Interviewer: The starting design is a nanobody against a transcriptional regulator from Alphaproteobacteria, possibly a single domain of it.

The target is: MLSGIQIKMARSALDWSLKDLADACGLSEKTIRRLESERMIQSTTVKTLTLVKSTLEAAGIEFLGTPDDRPGIRIGRPSSKCE

The nanobody is: QVQLQESGGGLVQAGGSLRLSCAASGTDFVFPYMGWYRQAPGKEREFVAAIHITGDAKYADSVKGRFTISRDNAKNTVYLQMNSLKPEDTAVYYCAVAAVNRRSYSLRSYWGQGTQVTVSS

Computed backbone of the complex, before any changes:
């Protein structure tokens, strides 16, 4: 479970625009803006959240905490899945 | 630097099949989203299909049920299997990838040179 602020933190840390994240996820900028505005991203958006979360994790983001308990991020080098 | 190697285009009779391939390479890059666009003469470039690193795929309405996109994450290669081809599928097909540099975190789009697909009636 992620909050919109955690997505915004991650995108900002990577220095990505809304368009950058949208393009990397295969989503619209409107969709990204909507997700970033939500305090607690609803379970009914699980597919969209999975695309965004997986994209940001592949780029090197680690999500920490929960929407209700110290929501945050850590930046690290992306791991190689094929090693 | 990111390089894209496209293959698989050509001439085919209506009702036939072709398989396009695009291998993306680049030291320290990851490719969260890969896909295909096409451009027929005198028309705007249009979306065909794309696939996320998770395997989630999207298709333009005009190709649903006929085209299948897949990817091999170990090889960073995206494939487009095109079945039941129609003359209106005639276009230059471009591989397009979102590429993230794992060191700088920069994101850029890269485009292939294009592969001609011609479907004769």
């Amino acid at each position: 479970m992620l909050s919109g602020i955690q997505i915004k933190m991650a995108r900002s840390a990577l220095d990505w625009s809304l368009k950058d994240l949208a393009d990397a996820c295969g989503l619209s900028e409107k969709t990204i803006r909507r997700l970033e505005s939500e305090r607690m991203i609803q379970s009914t958006t699980v597919k969209t959240l999975t695309l965004v979360k997986s994209t940001l994790e592949a780029a090197g983001i680690e999500f920490l905490g929960t929407p209700d308990d110290r929501p945050g991020i850590r930046i690290g080098r992306p791991s190689s899945k094929c090693e | 630097q990111v390089q894209l190697q496209e293959s698989g285009g050509g001439l085919v009779q209506a009702g036939g099949s072709l398989r396009l391939s695009c291998a993306a390479s680049g030291t320290d890059f990851v490719f969260p989203y890969m896909g295909w666009y096409r451009q027929a003469p005198g028309k705007e470039r249009e979306f065909v299909a794309a696939i996320h690193i998770t395997g989630d795929a999207k298709y333009a309405d005009s190709v649903k049920g006929r085209f299948t996109i897949s990817r091999d994450n170990a090889k960073n290669t995206v494939y487009l299997q095109m079945n039941s081809l129609k003359p209106e599928d005639t276009a230059v097909y471009y591989c397009a990838v979102a590429a993230v540099n794992r060191r700088s975190y920069s994101l850029r789009s890269y485009w292939g040179q294009g592969t001609q697909v011609t479907v004769s009636s």

How does it sit?

Designer: Every structure and effect on binding here is a computed guess, presumably reasonable, rather than a measurement. Numbering is sequential along each chain, with no antibody scheme.

In CDR1, Val30, Pro32 and Tyr33 lie against target helices. In CDR2, His52 hydrogen-bonds to target Thr55, and Asp56 forms a salt bridge with target Lys47. In CDR3, Val100, Tyr105 and Leu107 gather around target Trp16.

Interviewer: The first round combines P32W and H52S. Pro32 touches target Thr55, while His52 meets target Cys25, Leu51 and Thr55. True or false: the pair is predicted to cost binding.

Designer: True, a great deal. The variant has no reliable pose. Crowding by tryptophan or loss of the histidine's hydrogen bonds could be responsible. The start remains our reference, the best design so far.

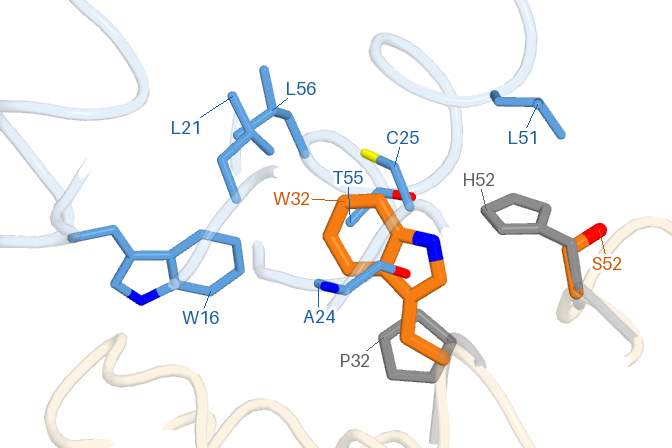
P32W and H52S are laid onto the earlier pose near target Cys25, Leu51 and Thr55, with old side chains gray, new ones orange and target residues blue. Each close-up shows one of several predicted models, with close polar atoms joined by dashes; the description keeps to bonds found in a majority of the models.

Interviewer: Val30 rests on target Ala58, and Tyr33 on target Ala24, Cys25 and Gly26. Does V30D with Y33F leave predicted binding better or worse?

Designer: Far worse, with no dependable placement. A charge at a nonpolar contact may be costly, but the missing tyrosine hydroxyl could also matter.

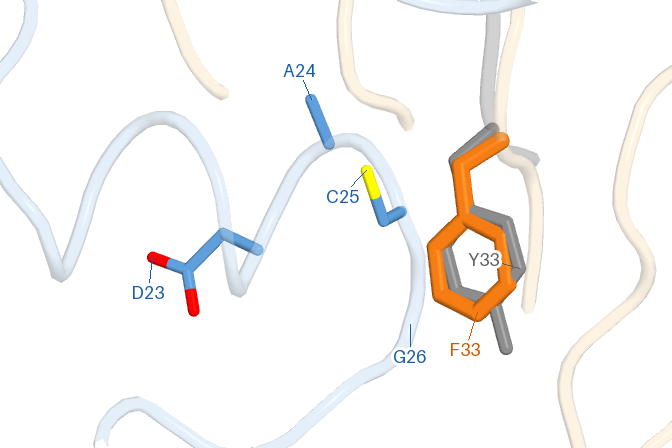
Y33F is shown beside target Ala24, Cys25 and Gly26.

Interviewer: Y33I alone removes the ring from that same patch. Is modelled binding diminished?

Designer: No, it is about equal, so the reference stays. Isoleucine keeps target Ala24 and Cys25, and binder Pro32 now reaches Ala24 too. The ring appears dispensable.

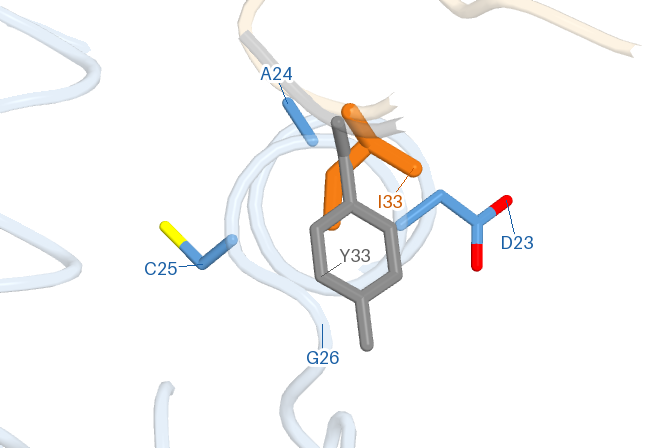
Y33I is shown with target Asp23 through Gly26.

Interviewer: Next come D56E and Y105I. Asp56 meets target Lys47 and Leu51. Tyr105 lies against target Leu14, Ala59 and Ile75, and its backbone hydrogen-bonds to Trp16. True or false: predicted binding falls.

Designer: True, steeply, and no convincing pose emerges. Glutamate may be too long for the salt bridge, or isoleucine too short for the tyrosine's site. The pair doesn't tell us which.

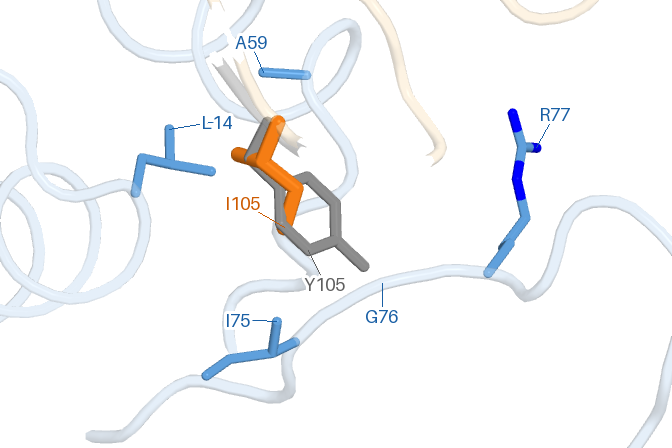
Y105I is shown among target Leu14, Ala59 and Ile75.

Interviewer: P32G and Y33F alter the contacts with target Thr55 and Ala24 through Gly26. Is expected binding better or worse?

Designer: Far worse, again without a trustworthy pose. Glycine may loosen a loop that proline stiffens, though Y33F could share the blame.

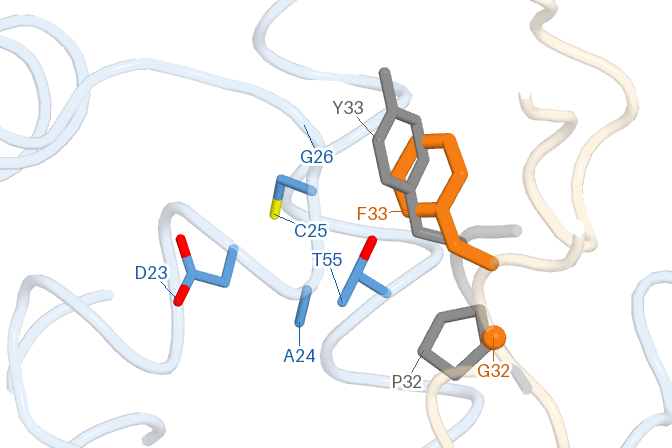
P32G and Y33F are shown near target Ala24, Cys25 and Thr55.

Interviewer: Arg102 touches target Pro78, and Leu107 covers target Trp16, Asp20 and Ala24. Is computed binding diminished with R102N and L107V?

Designer: Yes. Asn102 makes no lasting contact, and Val107 misses Ala24. Binder Arg103 no longer sits near the like charge of target Arg77, but the packing lost by the shorter side chains seems to outweigh that relief.

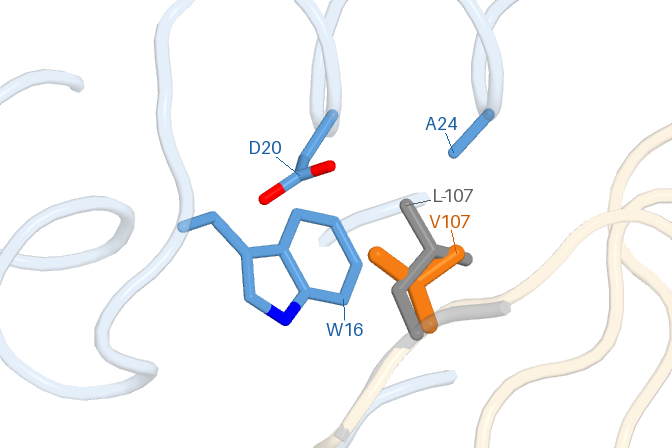
L107V is shown against target Trp16, Asp20 and Ala24.

Interviewer: Now take P32L with I53L. Pro32 sits on target Thr55, and Ile53 has no consistent partner. True or false: this costs predicted binding.

Designer: False; it gains, and this becomes the reference. Leu32 grazes target Trp16, Ala24, Thr55 and Ala58, and Leu53 just reaches Ala58. Binder His52 adds a hydrogen bond to the Ala24 backbone, and binder Tyr105 picks up target Pro78. The loops may settle better overall, though neither substitution can claim sole credit.

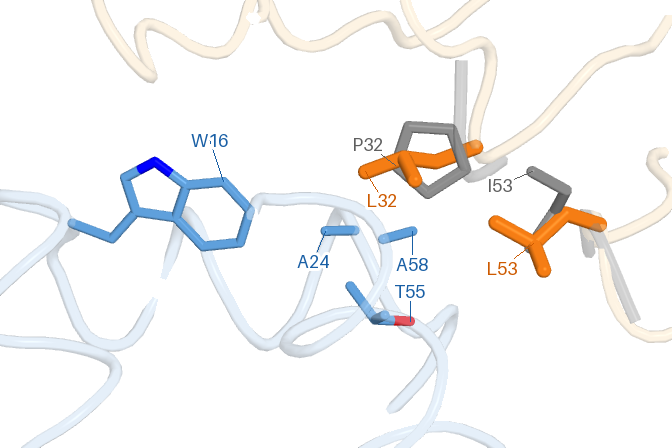
P32L and I53L are shown with target Trp16, Ala24, Thr55 and Ala58.

Interviewer: Ala98, in CDR3, makes no regular contact. Tell me whether A98K leaves modelled binding better or worse than the reference.

Designer: Better, and it is carried forward. Lysine reaches target Asp23, where a long, positive side chain plausibly suits the acidic helix surface. Binder Val100 and Arg102 also gain contacts, with target Pro78 and Arg77 respectively.

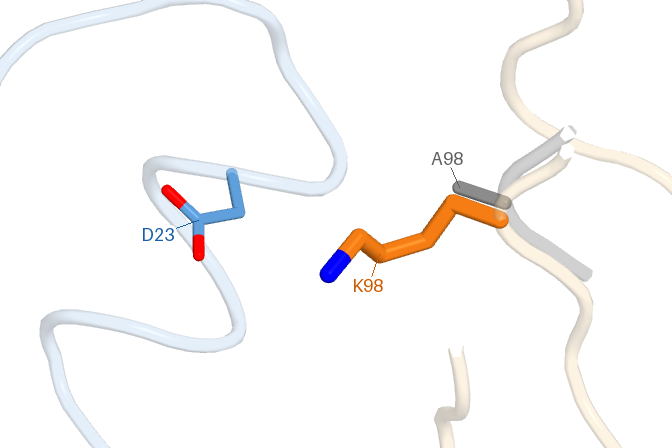
A98K is shown beside target Asp23.

Interviewer: Y33L replaces the tyrosine lying over target Ala24, Cys25 and Gly26. Is predicted binding diminished?

Designer: No, it is enhanced, and Leu33 joins the reference. It only brushes target Asp23, Ala24 and Gly26, so the contacts don't explain the gain.

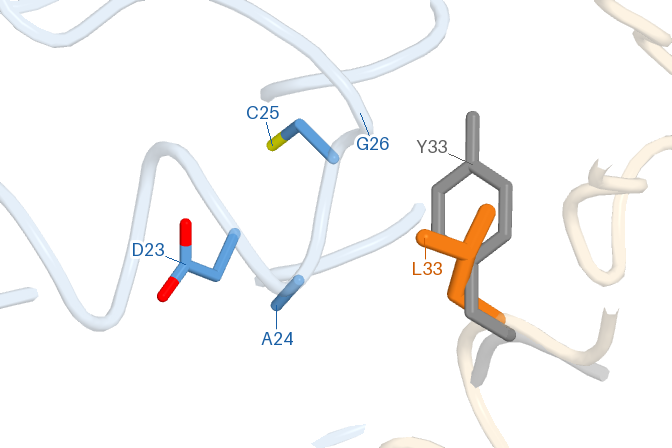
Y33L is shown with target Asp23 through Gly26.

Interviewer: Binder Thr54, in CDR2, skims target Leu51 and Ser54. True or false: T54N is expected to cost binding.

Designer: False; binding is about retained, and the reference stands. Asparagine hydrogen-bonds to Ser54, while binder Val100 loses target Ala59. The new bond may do little more than replace one to water.

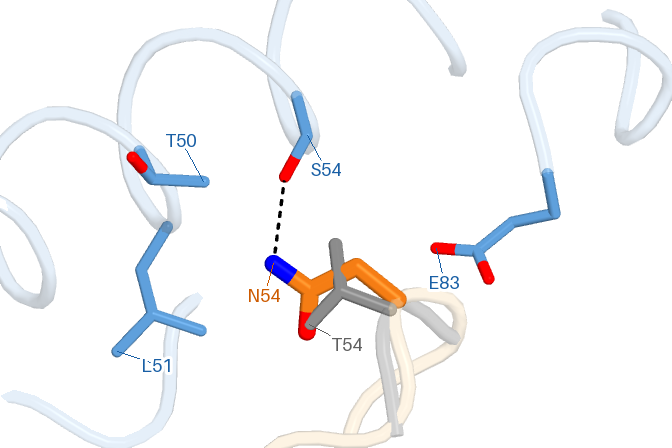
T54N is shown near target Leu51 and Ser54.

Interviewer: Val100 nestles against target Trp16, Ala59 and Pro78. Is V100P predicted to bind better or worse?

Designer: Far worse. Proline keeps only Trp16, and binder Arg102 loses target Arg77. Proline's constrained backbone probably distorts CDR3.

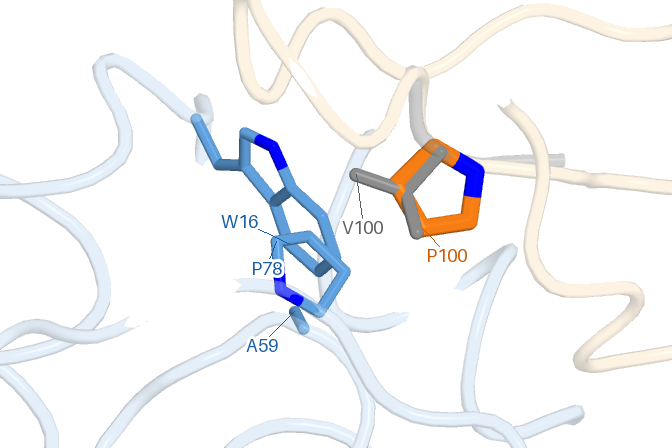
V100P is shown among target Trp16, Ala59 and Pro78.

Interviewer: V100L puts a longer side chain among those same partners. Is computed binding diminished?

Designer: Yes. Leucine holds target Ala59 and Pro78 but loses Trp16, and binder Arg102 again stops leaning on target Arg77. The site seems to favor valine's compact shape.

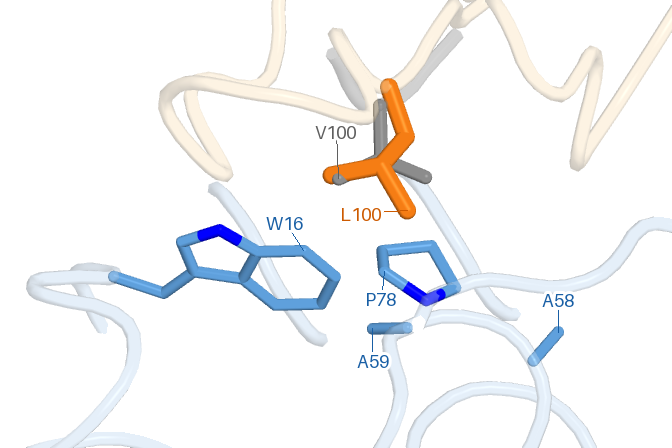
V100L is shown with target Trp16, Ala59 and Pro78.

Interviewer: Consider L33F with R102H. Leu33 lightly meets target Asp23, Ala24 and Gly26. Arg102 lies along target Arg77 and Pro78, hydrogen-bonding to the latter's backbone. True or false: predicted binding drops.

Designer: True. Phe33 covers target Ala24 through Gly26, while His102 keeps Arg77 and bonds to the target's Ala58 backbone instead. Binder Val30 loses target Pro78, Ser79 and Ser80. A looser hold on that loop may be the cost, and either substitution could cause it.

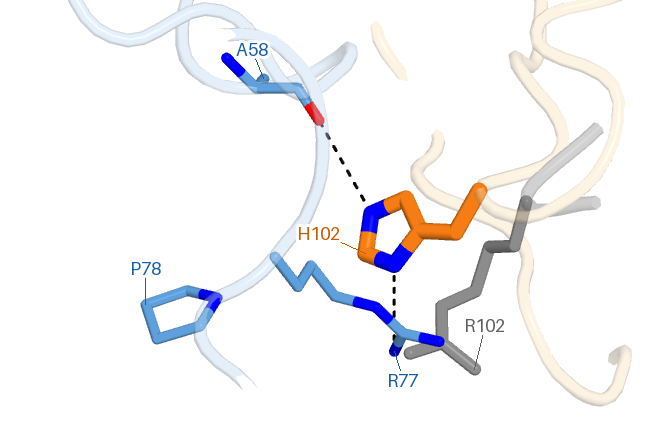
R102H is shown near target Ala58, Arg77 and Pro78.

Interviewer: His52 contacts target Cys25 and Leu51 and hydrogen-bonds to Thr55. Does H52T leave modelled binding better or worse?

Designer: Neither; it looks about equal and isn't kept. Threonine retains only Leu51, but binder Leu32, Leu33 and Leu53 settle against target Thr55, Gly26 and Ser54 respectively, perhaps compensating.

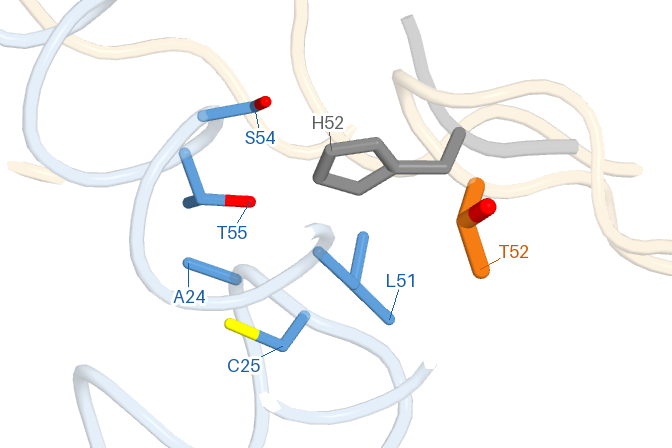
H52T is shown beside target Cys25, Leu51 and Thr55.

Interviewer: H52F replaces that histidine, along with L53V, where leucine grazes target Ala58. Is expected binding diminished?

Designer: Yes. Phe52 touches target Cys25, Gly26 and Leu51 without the hydrogen bond, and Val53 meets target Ser54. Binder Asp56 loses Leu51, and binder Arg102 loses target Arg77. Together the substitutions may shift the nanobody at the expense of other contacts.

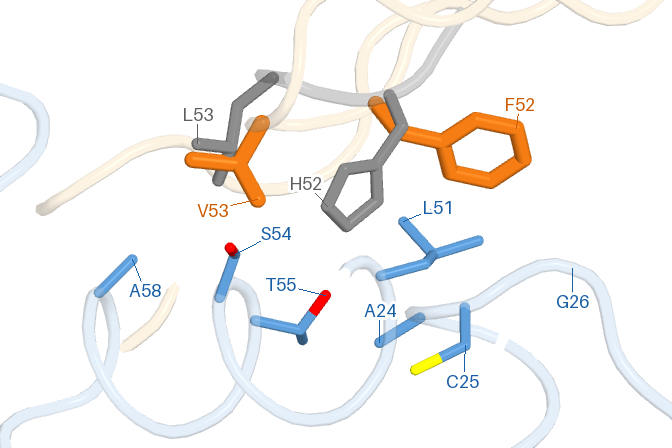
H52F and L53V are shown with target Cys25, Leu51, Ser54 and Thr55.

Interviewer: Leu107 spans target Trp16, Asp20 and Ala24. True or false: L107F costs predicted binding.

Designer: False; it holds roughly level, and leucine stays. Phenylalanine keeps those partners and adds target Asp23. There seems to be room for a ring, with little reward.

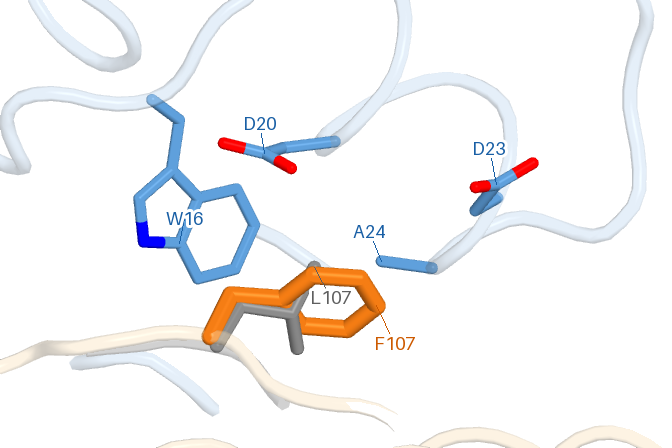
L107F is shown against target Trp16, Asp20, Asp23 and Ala24.

Interviewer: Leu32 sits lightly among target Trp16, Ala24, Thr55 and Ala58. Is L32F predicted to bind better or worse?

Designer: Worse. The ring presses on all of those and on target Ala59, but binder Val100 loses Ala59 and binder Arg102 loses target Arg77. Added bulk in CDR1 probably displaces CDR3.

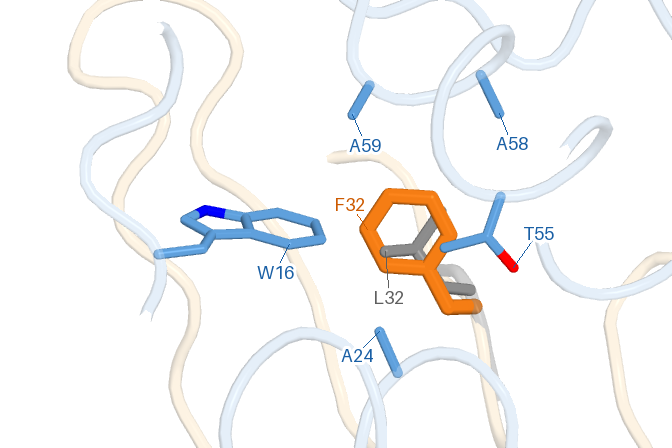
L32F is shown among target Trp16, Ala24, Thr55, Ala58 and Ala59.

Interviewer: Which design comes out best overall?

Designer: The one carrying P32L, Y33L, I53L and A98K. Its predicted binding is far better than the start's, and its confidently modelled interface includes a salt bridge from Lys98 to target Asp23.

Its sequence is: QVQLQESGGGLVQAGGSLRLSCAASGTDFVFLLMGWYRQAPGKEREFVAAIHLTGDAKYADSVKGRFTISRDNAKNTVYLQMNSLKPEDTAVYYCAVKAVNRRSYSLRSYWGQGTQVTVSS

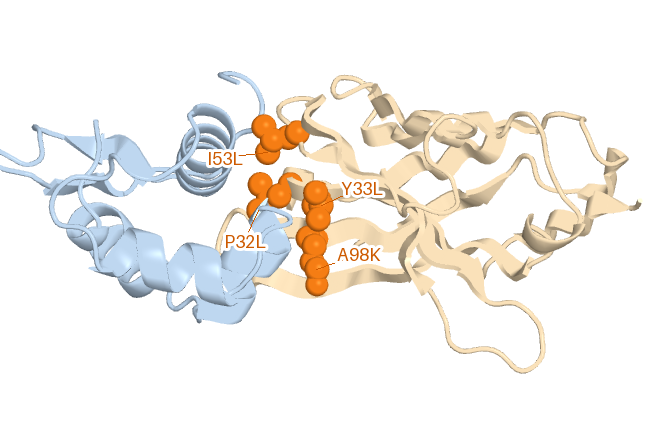
The final complex shows the target in pale blue and the binder in pale orange, with side chains changed from the start as orange spheres.

Interviewer: So what does this target want from a binder?

Designer: The predictions favor a fitted nonpolar CDR3 around target Trp16: compact valine at 100, Tyr105 beside target Leu14 and Ile75, and leucine or phenylalanine at 107. They favor complementary charges, with binder Lys98 facing Asp23 and binder Asp56 facing Lys47, and they keep binder Val30 and Arg102 on the target loop around Pro78. The case for Val30, Asp56, Arg102 and Tyr105 is less certain, since each changes only in a pair.

Leucines suit binder positions 32, 33 and 53, while 52 accepts histidine or threonine. The predictions argue against proline or leucine at 100 and aromatic bulk at 32. Extra contact in one loop seems a poor trade when it pulls another off the target.